Client: How does an antibody grip a surface where acidic and basic side chains lie side by side, so that a charge suited to one neighbour may repel the next? That is the problem on this DUF6465 family protein from an unclassified Butyrivibrio.

The target sequence, possibly a single domain, is: MAGKKSPATAPAKKADDLQASVELQYAGKSISYDDMVESARQYWTKDLGHKIDELKSLELYVKPEEDRVYYVANGKEVGSSTL

The starting antibody Fv is: VH: QVQLQQSGPGLVKPSGTLSLTCAVSGASVTEPGRWSWVRQSPGRGLEWIGGIYYDGSTNYSPSLKSRVTMSVDQPKNQFSLHLTSVTAADTAVYYCARQLMEGSYWGQGTLVTVSS VL: DIQLTQSPSSLSVSVGDRVTITCRASQAIKNSLAWYQQKPGKAPKLLLYARGRRASGVPSRFSGSGSGTDFTLTISSLQPEDFATYYCQHYYDDEFFGGGTKVEIK

Predicted structure:
Amino acid sequence: MAGKKSPATAPAKKADDLQASVELQYAGKSISYDDMVESARQYWTKDLGHKIDELKSLELYVKPEEDRVYYVANGKEVGSSTL
Amino acid sequence: QVQLQQSGPGLVKPSGTLSLTCAVSGASVTEPGRWSWVRQSPGRGLEWIGGIYYDGSTNYSPSLKSRVTMSVDQPKNQFSLHLTSVTAADTAVYYCARQLMEGSYWGQGTLVTVSS
Amino acid sequence: DIQLTQSPSSLSVSVGDRVTITCRASQAIKNSLAWYQQKPGKAPKLLLYARGRRASGVPSRFSGSGSGTDFTLTISSLQPEDFATYYCQHYYDDEFFGGGTKVEIK
């Protein structure tokens, strides 16, 4: 994987300088990307009792027509919460 | 509708063990949620004691950890609290609860008095 | 341990009043804060979670705000059924309750 020995080697390279944010706005609501991720993290820890450092990947599927966000944690654990 | 029904003795002698059980209906103890115990007294207010998940994992209040044991009985759909070496300071109303991020469901409360 | 300090400890108010209760954490807890309502002889009832999200069936007159360490519960127009004790609770790493705020009739 990483075997570089260079003194100037920076294993964590910047992709670019762009900083972006996402706001989902509907029905008088404004929900950020960070809000949805935090809800998934709280489900992982509070509802399922898992440790936060065990959460390695997270996929979000936002369904405003259901007023819900669905998520898959670590490729297999399914959850959802209110937007 | 999830309902929690508590049972257990309301009087315990000092140095004894407080034991309470919470029977769950409308949901299974194997479903998501922390199966928790909370107590309330005039001098201490509401105090979270700890919680257990269906897989046996636990999280106990640091101040009570050395004296607390919790268990889940999946066949009976129940969960339980055991608090050892009780003193008068453990006199309180004890509640069981299912705690979820978006909701919580509570038992009716059991006054437990520690008295000689 | 992350301590929660509620203020005031009690309020004497009238129906229709705007009520504000504060809760301060000794350390940052992000939005991992809930508010509970408790009436005498009853178990606590969840009002708000994740700082300001209303639990199912909770009227819109209840709102929450804040971040990090400073949080507020607001009742925009107090109703007769709102006389109760209110508790904040964090669930960041362990769980602690604030000392409570009793809202009673003036």

Consultant: All structures and outcomes here come from computation, with nothing measured experimentally. Numbering runs sequentially along each chain, and residues without a heavy-chain or light-chain label belong to the target.

The site comprises a helical stretch carrying Glu38, Gln42, Lys46 and Asp47, a turn around Gly49, and a strand containing Ser81 and Thr82. The starting antibody is our working design until something improves on it, and each new design is built on the working design and compared with it.

Client: What happens with heavy-chain E102D + light-chain Y91I?

Consultant: Predicted affinity decreases sharply. Beforehand, heavy-chain Glu102 hydrogen-bonds to the side chain and backbone of Thr82, and light-chain Tyr91 rests against Gln42 and Lys46. The shorter aspartate may fail to reach the strand, but the complex cannot be modelled reliably, so the new contacts are unknown.

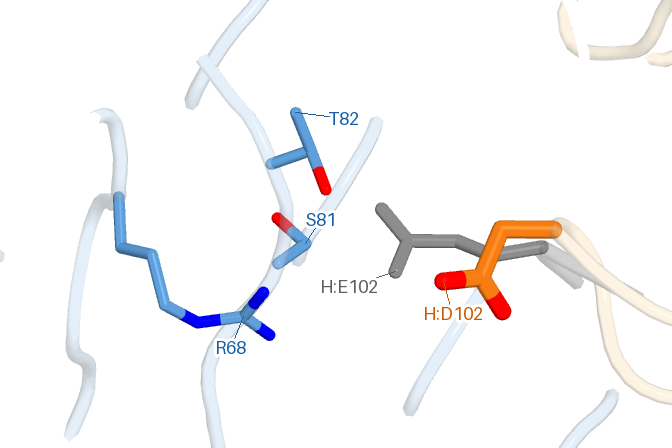
Heavy-chain E102D is overlaid on the earlier pose near Arg68, Ser81 and Thr82, with the old side chain gray, the new one orange and target residues blue. Each close-up shows one of several predicted models, with close polar atoms joined by dashes; only those that persist from model to model count as bonds in the text.

Client: And heavy-chain Y53H + S57R?

Consultant: This is expected to be a stronger binder, and it becomes the working design. In CDR-H2, heavy-chain Tyr53 lies along Lys46 to Gly49. The smaller histidine keeps its hydrogen bond to the Lys46 backbone and adds one to the Gly49 backbone. Heavy-chain Ser57 has no lasting contact, whereas arginine reaches out to hydrogen-bond with His50 and form a salt bridge with Glu54. Both plausibly help secure the turn, though their shares cannot be separated.

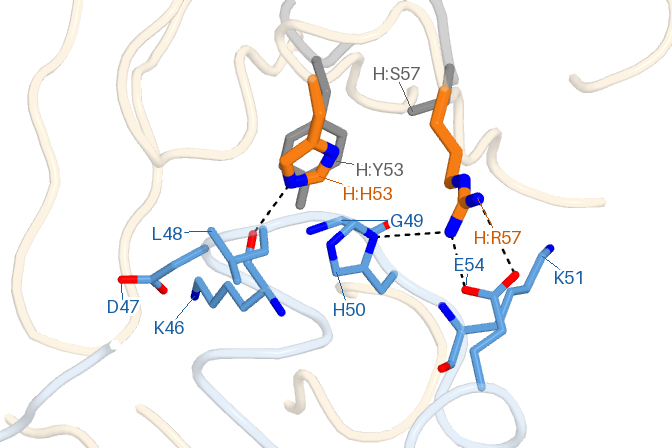
Heavy-chain Y53H + S57R is shown with Lys46, Gly49, His50 and Glu54.

Client: What about heavy-chain Q99W + L100R, in CDR-H3?

Consultant: A much weaker binder is expected. Heavy-chain Gln99 only grazes Lys46, while heavy-chain Leu100 sits against Asp47. Arginine beside an aspartate sounds attractive, but no dependable binding arrangement emerges. Two bulky side chains may crowd the loop, though there are no new contacts to confirm that.

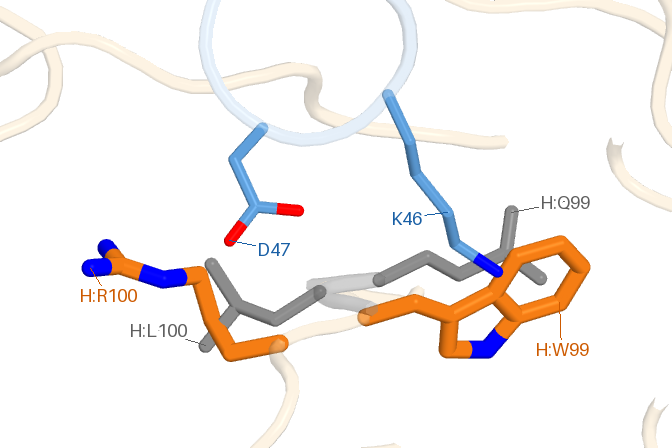
Heavy-chain Q99W + L100R is overlaid on the earlier pose beside Lys46 and Asp47.

Client: How does light-chain R53S + E95D fare?

Consultant: Predicted affinity decreases. Light-chain Arg53 hydrogen-bonds to the backbone of Thr82 and Leu83, which serine scarcely reaches. Shortening light-chain Glu95 to aspartate removes its salt bridge with Lys46. Salt bridges appear elsewhere, with Arg68 and Asp35, but apparently do not compensate.

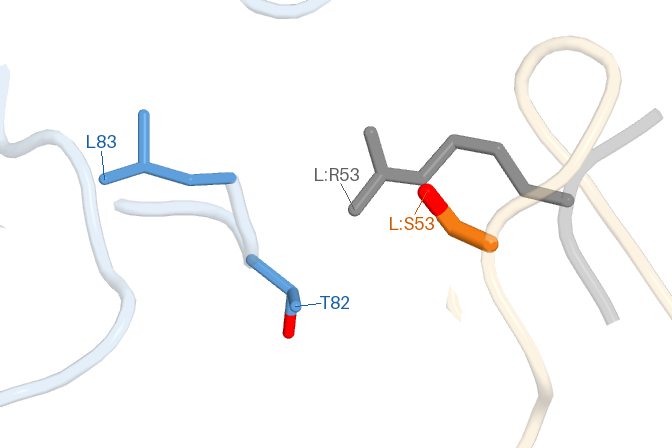
Light-chain R53S is shown with Thr82 and Leu83.

Client: Suppose we make heavy-chain E102K + light-chain E95Y.

Consultant: Expect a far weaker binder. Heavy-chain Lys102 trades the Thr82 hydrogen bonds for one to the Ser80 backbone and brings a positive charge close to Arg68, which is probably unfavorable. Light-chain Tyr95 leans on Lys46 but cannot form a salt bridge. The backbone hydrogen bond between heavy-chain Gly33 and Asp47 also disappears.

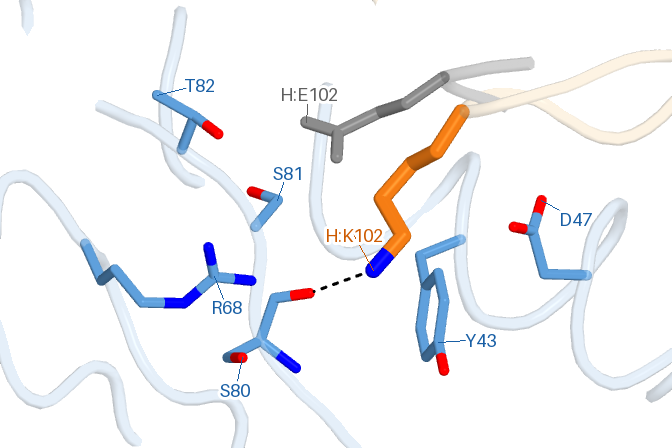
Heavy-chain E102K is shown with Tyr43, Arg68, Ser80, Ser81 and Thr82.

Client: What does heavy-chain G33E + light-chain S32G do?

Consultant: Predicted affinity is essentially unchanged, so the working design stays. In CDR-H1, heavy-chain Glu33 gives up glycine's backbone bond to Asp47 but hydrogen-bonds to Tyr43, while heavy-chain Arg34 takes over the Asp47 backbone. Light-chain Gly32 lacks the hydroxyl that bonds to Gln42. Gains and losses seem to cancel.

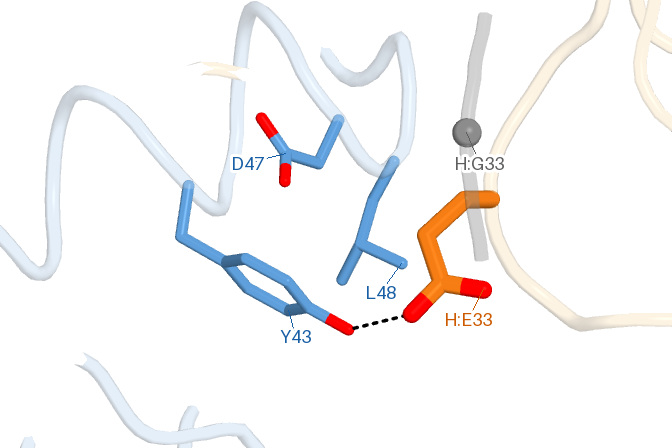
Heavy-chain G33E is shown near Tyr43, Asp47 and Leu48, with the earlier binder overlaid on the new pose.

Client: And heavy-chain H53N + light-chain S32Y?

Consultant: That pair is expected to be a weaker binder. Heavy-chain Asn53 bonds to the Leu48 backbone in place of histidine's bonds to Lys46 and Gly49, and it covers less of the turn. Light-chain Tyr32 hydrogen-bonds to Glu38 and lies against Gln42, losing serine's bond there. Removing the heavy-chain ring may be the cost, but tyrosine's bulk could also matter.

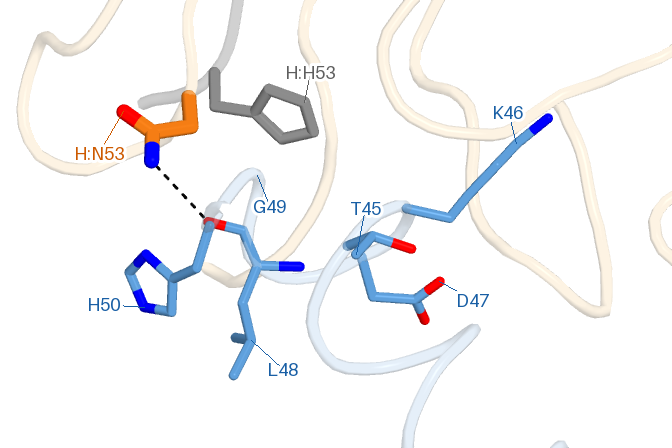
Heavy-chain H53N is shown with Lys46, Leu48 and Gly49.

Client: What about heavy-chain D55N + light-chain S32A + G52S?

Consultant: Predicted affinity holds about level, and none of these is carried forward. Heavy-chain Asp55 merely brushes His50, while asparagine finds a hydrogen bond to the Leu48 backbone. Light-chain Ala32 loses the Gln42 bond, and light-chain position 52 makes no persistent contact either way. The light-chain Ser32 hydroxyl again looks dispensable.

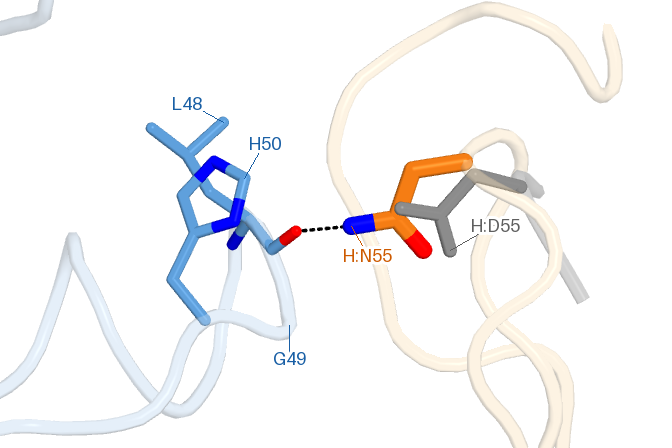
Heavy-chain D55N is shown with Leu48, Gly49 and His50.

Client: How about heavy-chain P32V + E102T?

Consultant: There is a large decrease in predicted affinity. Heavy-chain Pro32 nestles against Asp47 and Leu48, which valine hardly touches. Heavy-chain Thr102 loses hold of Ser81 and Thr82, probably because it is too short. The design thus loosens at both the helix end and the strand.

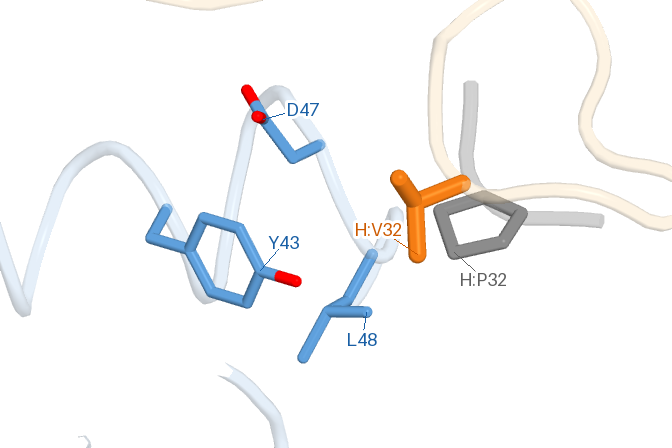
Heavy-chain P32V is shown with Tyr43, Asp47 and Leu48.

Client: What comes of heavy-chain R34L + Q99L?

Consultant: It is expected to be a much weaker binder. Heavy-chain Arg34 hydrogen-bonds to the Thr45 backbone, something a leucine side chain cannot do, and heavy-chain position 99 loses its faint contact with Lys46. The antibody shifts, and heavy-chain His53 loses its bonds to Lys46 and Gly49. The polar side chains may help position the surrounding loops.

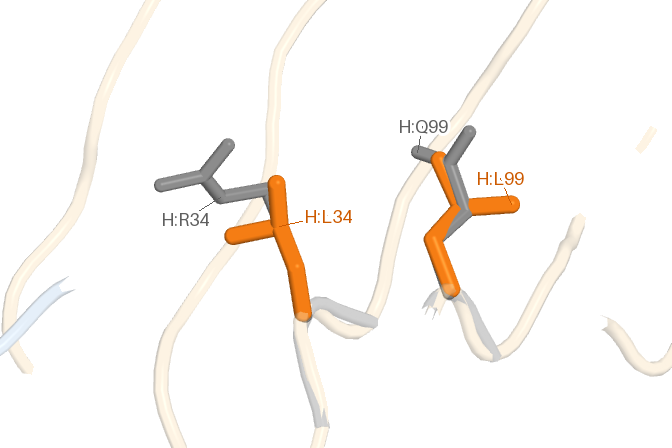
Heavy-chain R34L + Q99L is shown with the earlier binder overlaid on the new pose and no target residue near enough to draw.

Client: And heavy-chain P32I + light-chain E95Q?

Consultant: Predicted affinity decreases steeply. Heavy-chain Ile32 keeps none of proline's contact with Asp47 and Leu48, and neutral light-chain Gln95 drops the Lys46 salt bridge. The antibody settles in a different position. Since valine also fits poorly at heavy-chain position 32, proline's rigid ring may matter more than hydrophobicity, though neither substitution appears alone.

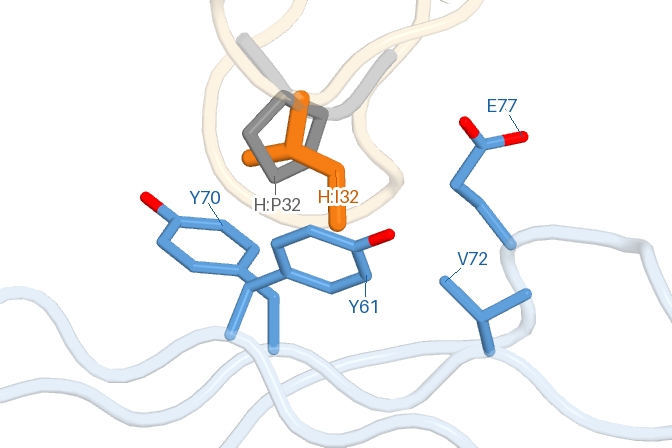
Heavy-chain P32I is shown near Tyr61, Tyr70, Val72 and Glu77, with the earlier binder overlaid on the new pose.

Client: What happens with light-chain S32A + Y91A + E95D?

Consultant: Predicted affinity increases, making this the working design, with heavy-chain Y53H + S57R retained. Light-chain Tyr91 meets Gln42 and Lys46 with its ring, whereas light-chain Ala91 hydrogen-bonds to both through its backbone. Heavy-chain Arg34 also gains a backbone bond and packing with Lys46, despite their like charges. Removing the ring may let the loops approach the helix more closely.

The combination gives up the Gln42 bond of light-chain Ser32, the Lys46 salt bridge of light-chain Glu95 and the Glu54 salt bridge of heavy-chain Arg57, so none appears essential. Credit belongs to the three substitutions together.

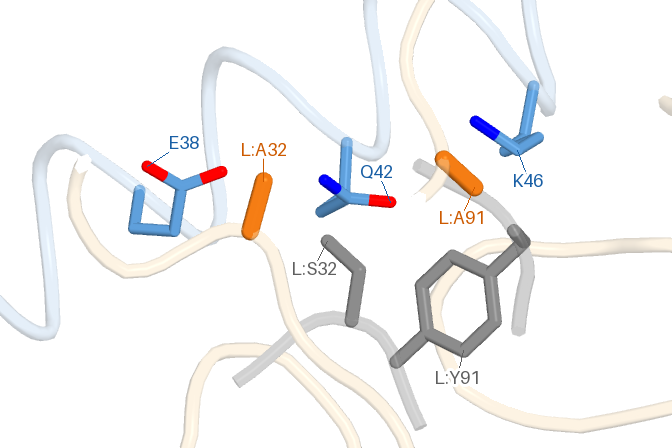
Light-chain S32A + Y91A is shown with Glu38, Gln42 and Lys46.

Client: What of heavy-chain Q99M + M101R + light-chain A91Y?

Consultant: A weaker binder is expected. Heavy-chain Met101 fits among Ser39, Gln42, Tyr43 and Ser81. Arginine there adds a hydrogen bond to Gln42 but loses the packing on Tyr43 and Ser81. Light-chain Tyr91 replaces alanine's backbone bonds with ring contacts, and heavy-chain Arg34 lets go of Lys46. Heavy-chain Met99, like glutamine, only skims Lys46.

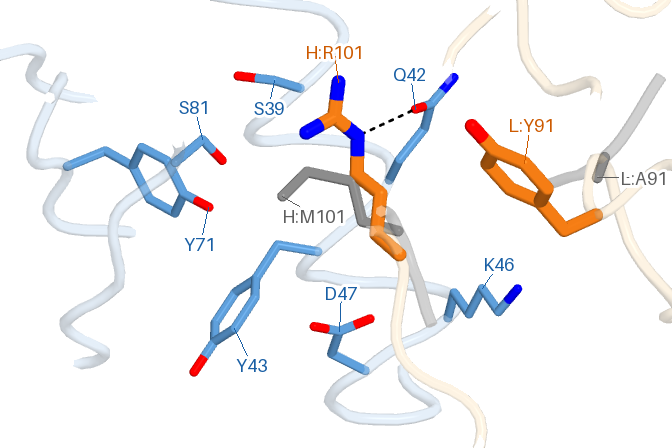
Heavy-chain M101R + light-chain A91Y is shown with Ser39, Gln42, Tyr43, Lys46 and Ser81.

Client: And heavy-chain Q99M + M101R alone?

Consultant: Predicted affinity still decreases relative to the working design, so the tyrosine is not needed for a loss. Heavy-chain Met99 remains marginal, and heavy-chain Arg101 keeps the backbone bond to Asp47 but again misses Tyr43 and Ser81. Light-chain Ala91 and Tyr92 also lose their backbone bonds to Lys46.

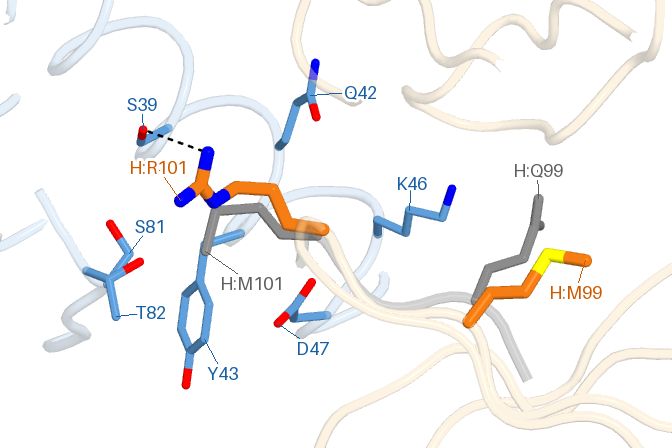
Heavy-chain Q99M + M101R is shown with Ser39, Gln42, Tyr43, Lys46 and Asp47.

Client: What if the pair is heavy-chain M101R + light-chain G52S?

Consultant: This too is expected to be a weaker binder. Heavy-chain Arg101 hydrogen-bonds to Ser39 and Ser81 but lacks the Tyr43 contact, and heavy-chain Glu102 loses its bond to the Thr82 backbone. Light-chain Ser52 adds only a glancing contact with Asp35. Arginine is common to these three designs, suggesting that extra hydrogen bonds cannot replace methionine's nonpolar fit.

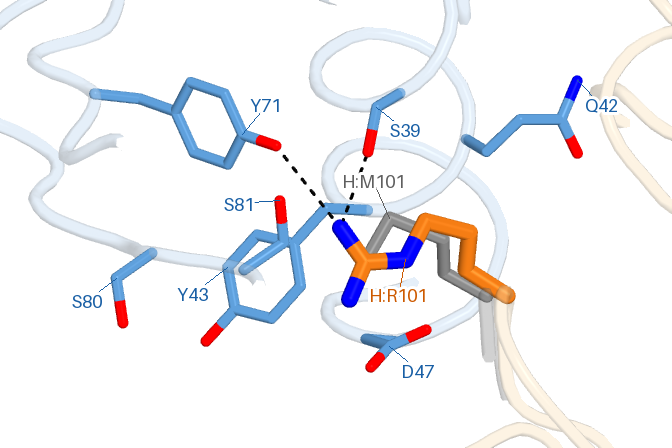
Heavy-chain M101R is shown with Ser39, Gln42, Tyr43 and Ser81.

Client: How does heavy-chain M101V + light-chain R53N + D93Y do?

Consultant: Predicted affinity decreases greatly. Short, branched heavy-chain Val101 contacts Gln42 and Lys46 but no longer reaches Ser39, Tyr43 or Ser81. Light-chain Asn53 loses arginine's bonds to Ser39 and Thr82. Light-chain Asp93 lies against Lys51 and bonds to the Ile52 backbone, while tyrosine keeps only a trace of contact. Any of these losses could contribute.

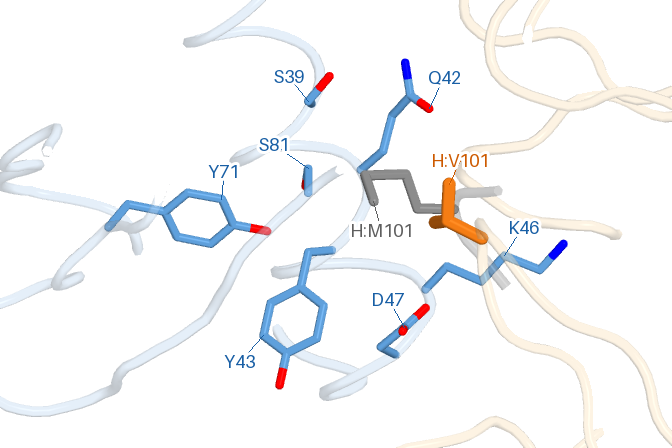
Heavy-chain M101V is shown with Ser39, Gln42, Tyr43, Lys46 and Ser81.

Client: And heavy-chain R57P + E102Y?

Consultant: The result is expected to be a far weaker binder. Heavy-chain Arg57 hydrogen-bonds to His50 and to the backbone of Leu48 and Gly49. Proline has no donor and simply rests on Gly49 and Lys51. Heavy-chain Tyr102 abandons Thr82 and hardly meets Asp47. Both the turn and the strand lose polar anchors, which probably explains the drop.

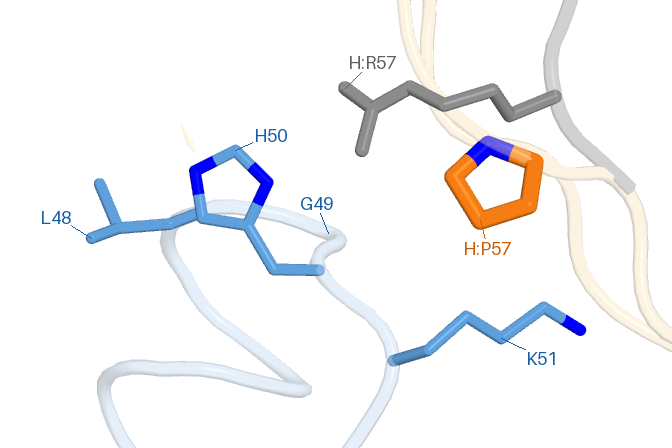
Heavy-chain R57P is shown with Leu48, Gly49, His50 and Lys51.

Client: Which design is best overall?

Consultant: The one carrying heavy-chain Y53H + S57R and light-chain S32A + Y91A + E95D. It is expected to be a much stronger binder than the starting antibody, and its interface is modelled with confidence.

Its sequence is: VH: QVQLQQSGPGLVKPSGTLSLTCAVSGASVTEPGRWSWVRQSPGRGLEWIGGIHYDGRTNYSPSLKSRVTMSVDQPKNQFSLHLTSVTAADTAVYYCARQLMEGSYWGQGTLVTVSS VL: DIQLTQSPSSLSVSVGDRVTITCRASQAIKNALAWYQQKPGKAPKLLLYARGRRASGVPSRFSGSGSGTDFTLTISSLQPEDFATYYCQHAYDDDFFGGGTKVEIK

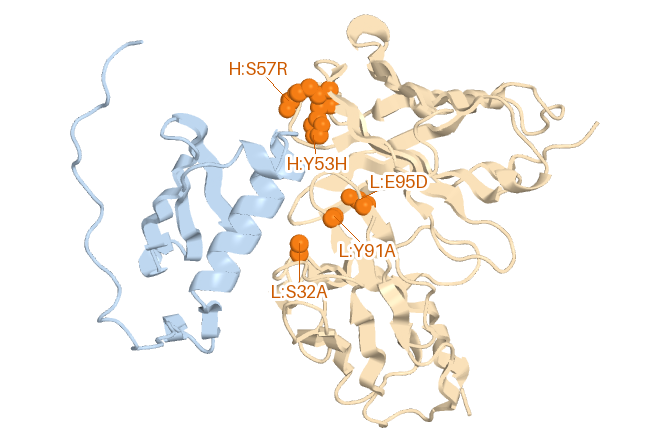
The whole final complex is shown with the target pale blue, the binder pale orange and side chains that differ from the start as orange spheres.

Client: So what does this target want from a binder?

Consultant: The predictions favor close packing and backbone hydrogen bonding over added salt bridges, although every position is judged from combined substitutions. At the helix, they favor long, nonpolar heavy-chain Met101 against Tyr43, with heavy-chain Pro32 and Leu100 on Asp47 and heavy-chain Arg34 along Lys46. Small light-chain residues at 32 and 91 suit this face, leaving the CDR-L3 backbone to engage Gln42 and Lys46, while light-chain Tyr92 and Asp93 reach Ile52.

At the turn, they favor a compact ring at heavy-chain 53 and a long hydrogen-bond donor, arginine, at heavy-chain 57. At the strand, they favor heavy-chain Glu102 and light-chain Arg53, both long and polar enough to bond to Thr82.

They disfavor replacing heavy-chain Glu102, even with aspartate, putting arginine or valine at heavy-chain 101, exchanging heavy-chain Pro32 for a branched residue, shortening light-chain Arg53, and crowding heavy-chain positions 99 and 100.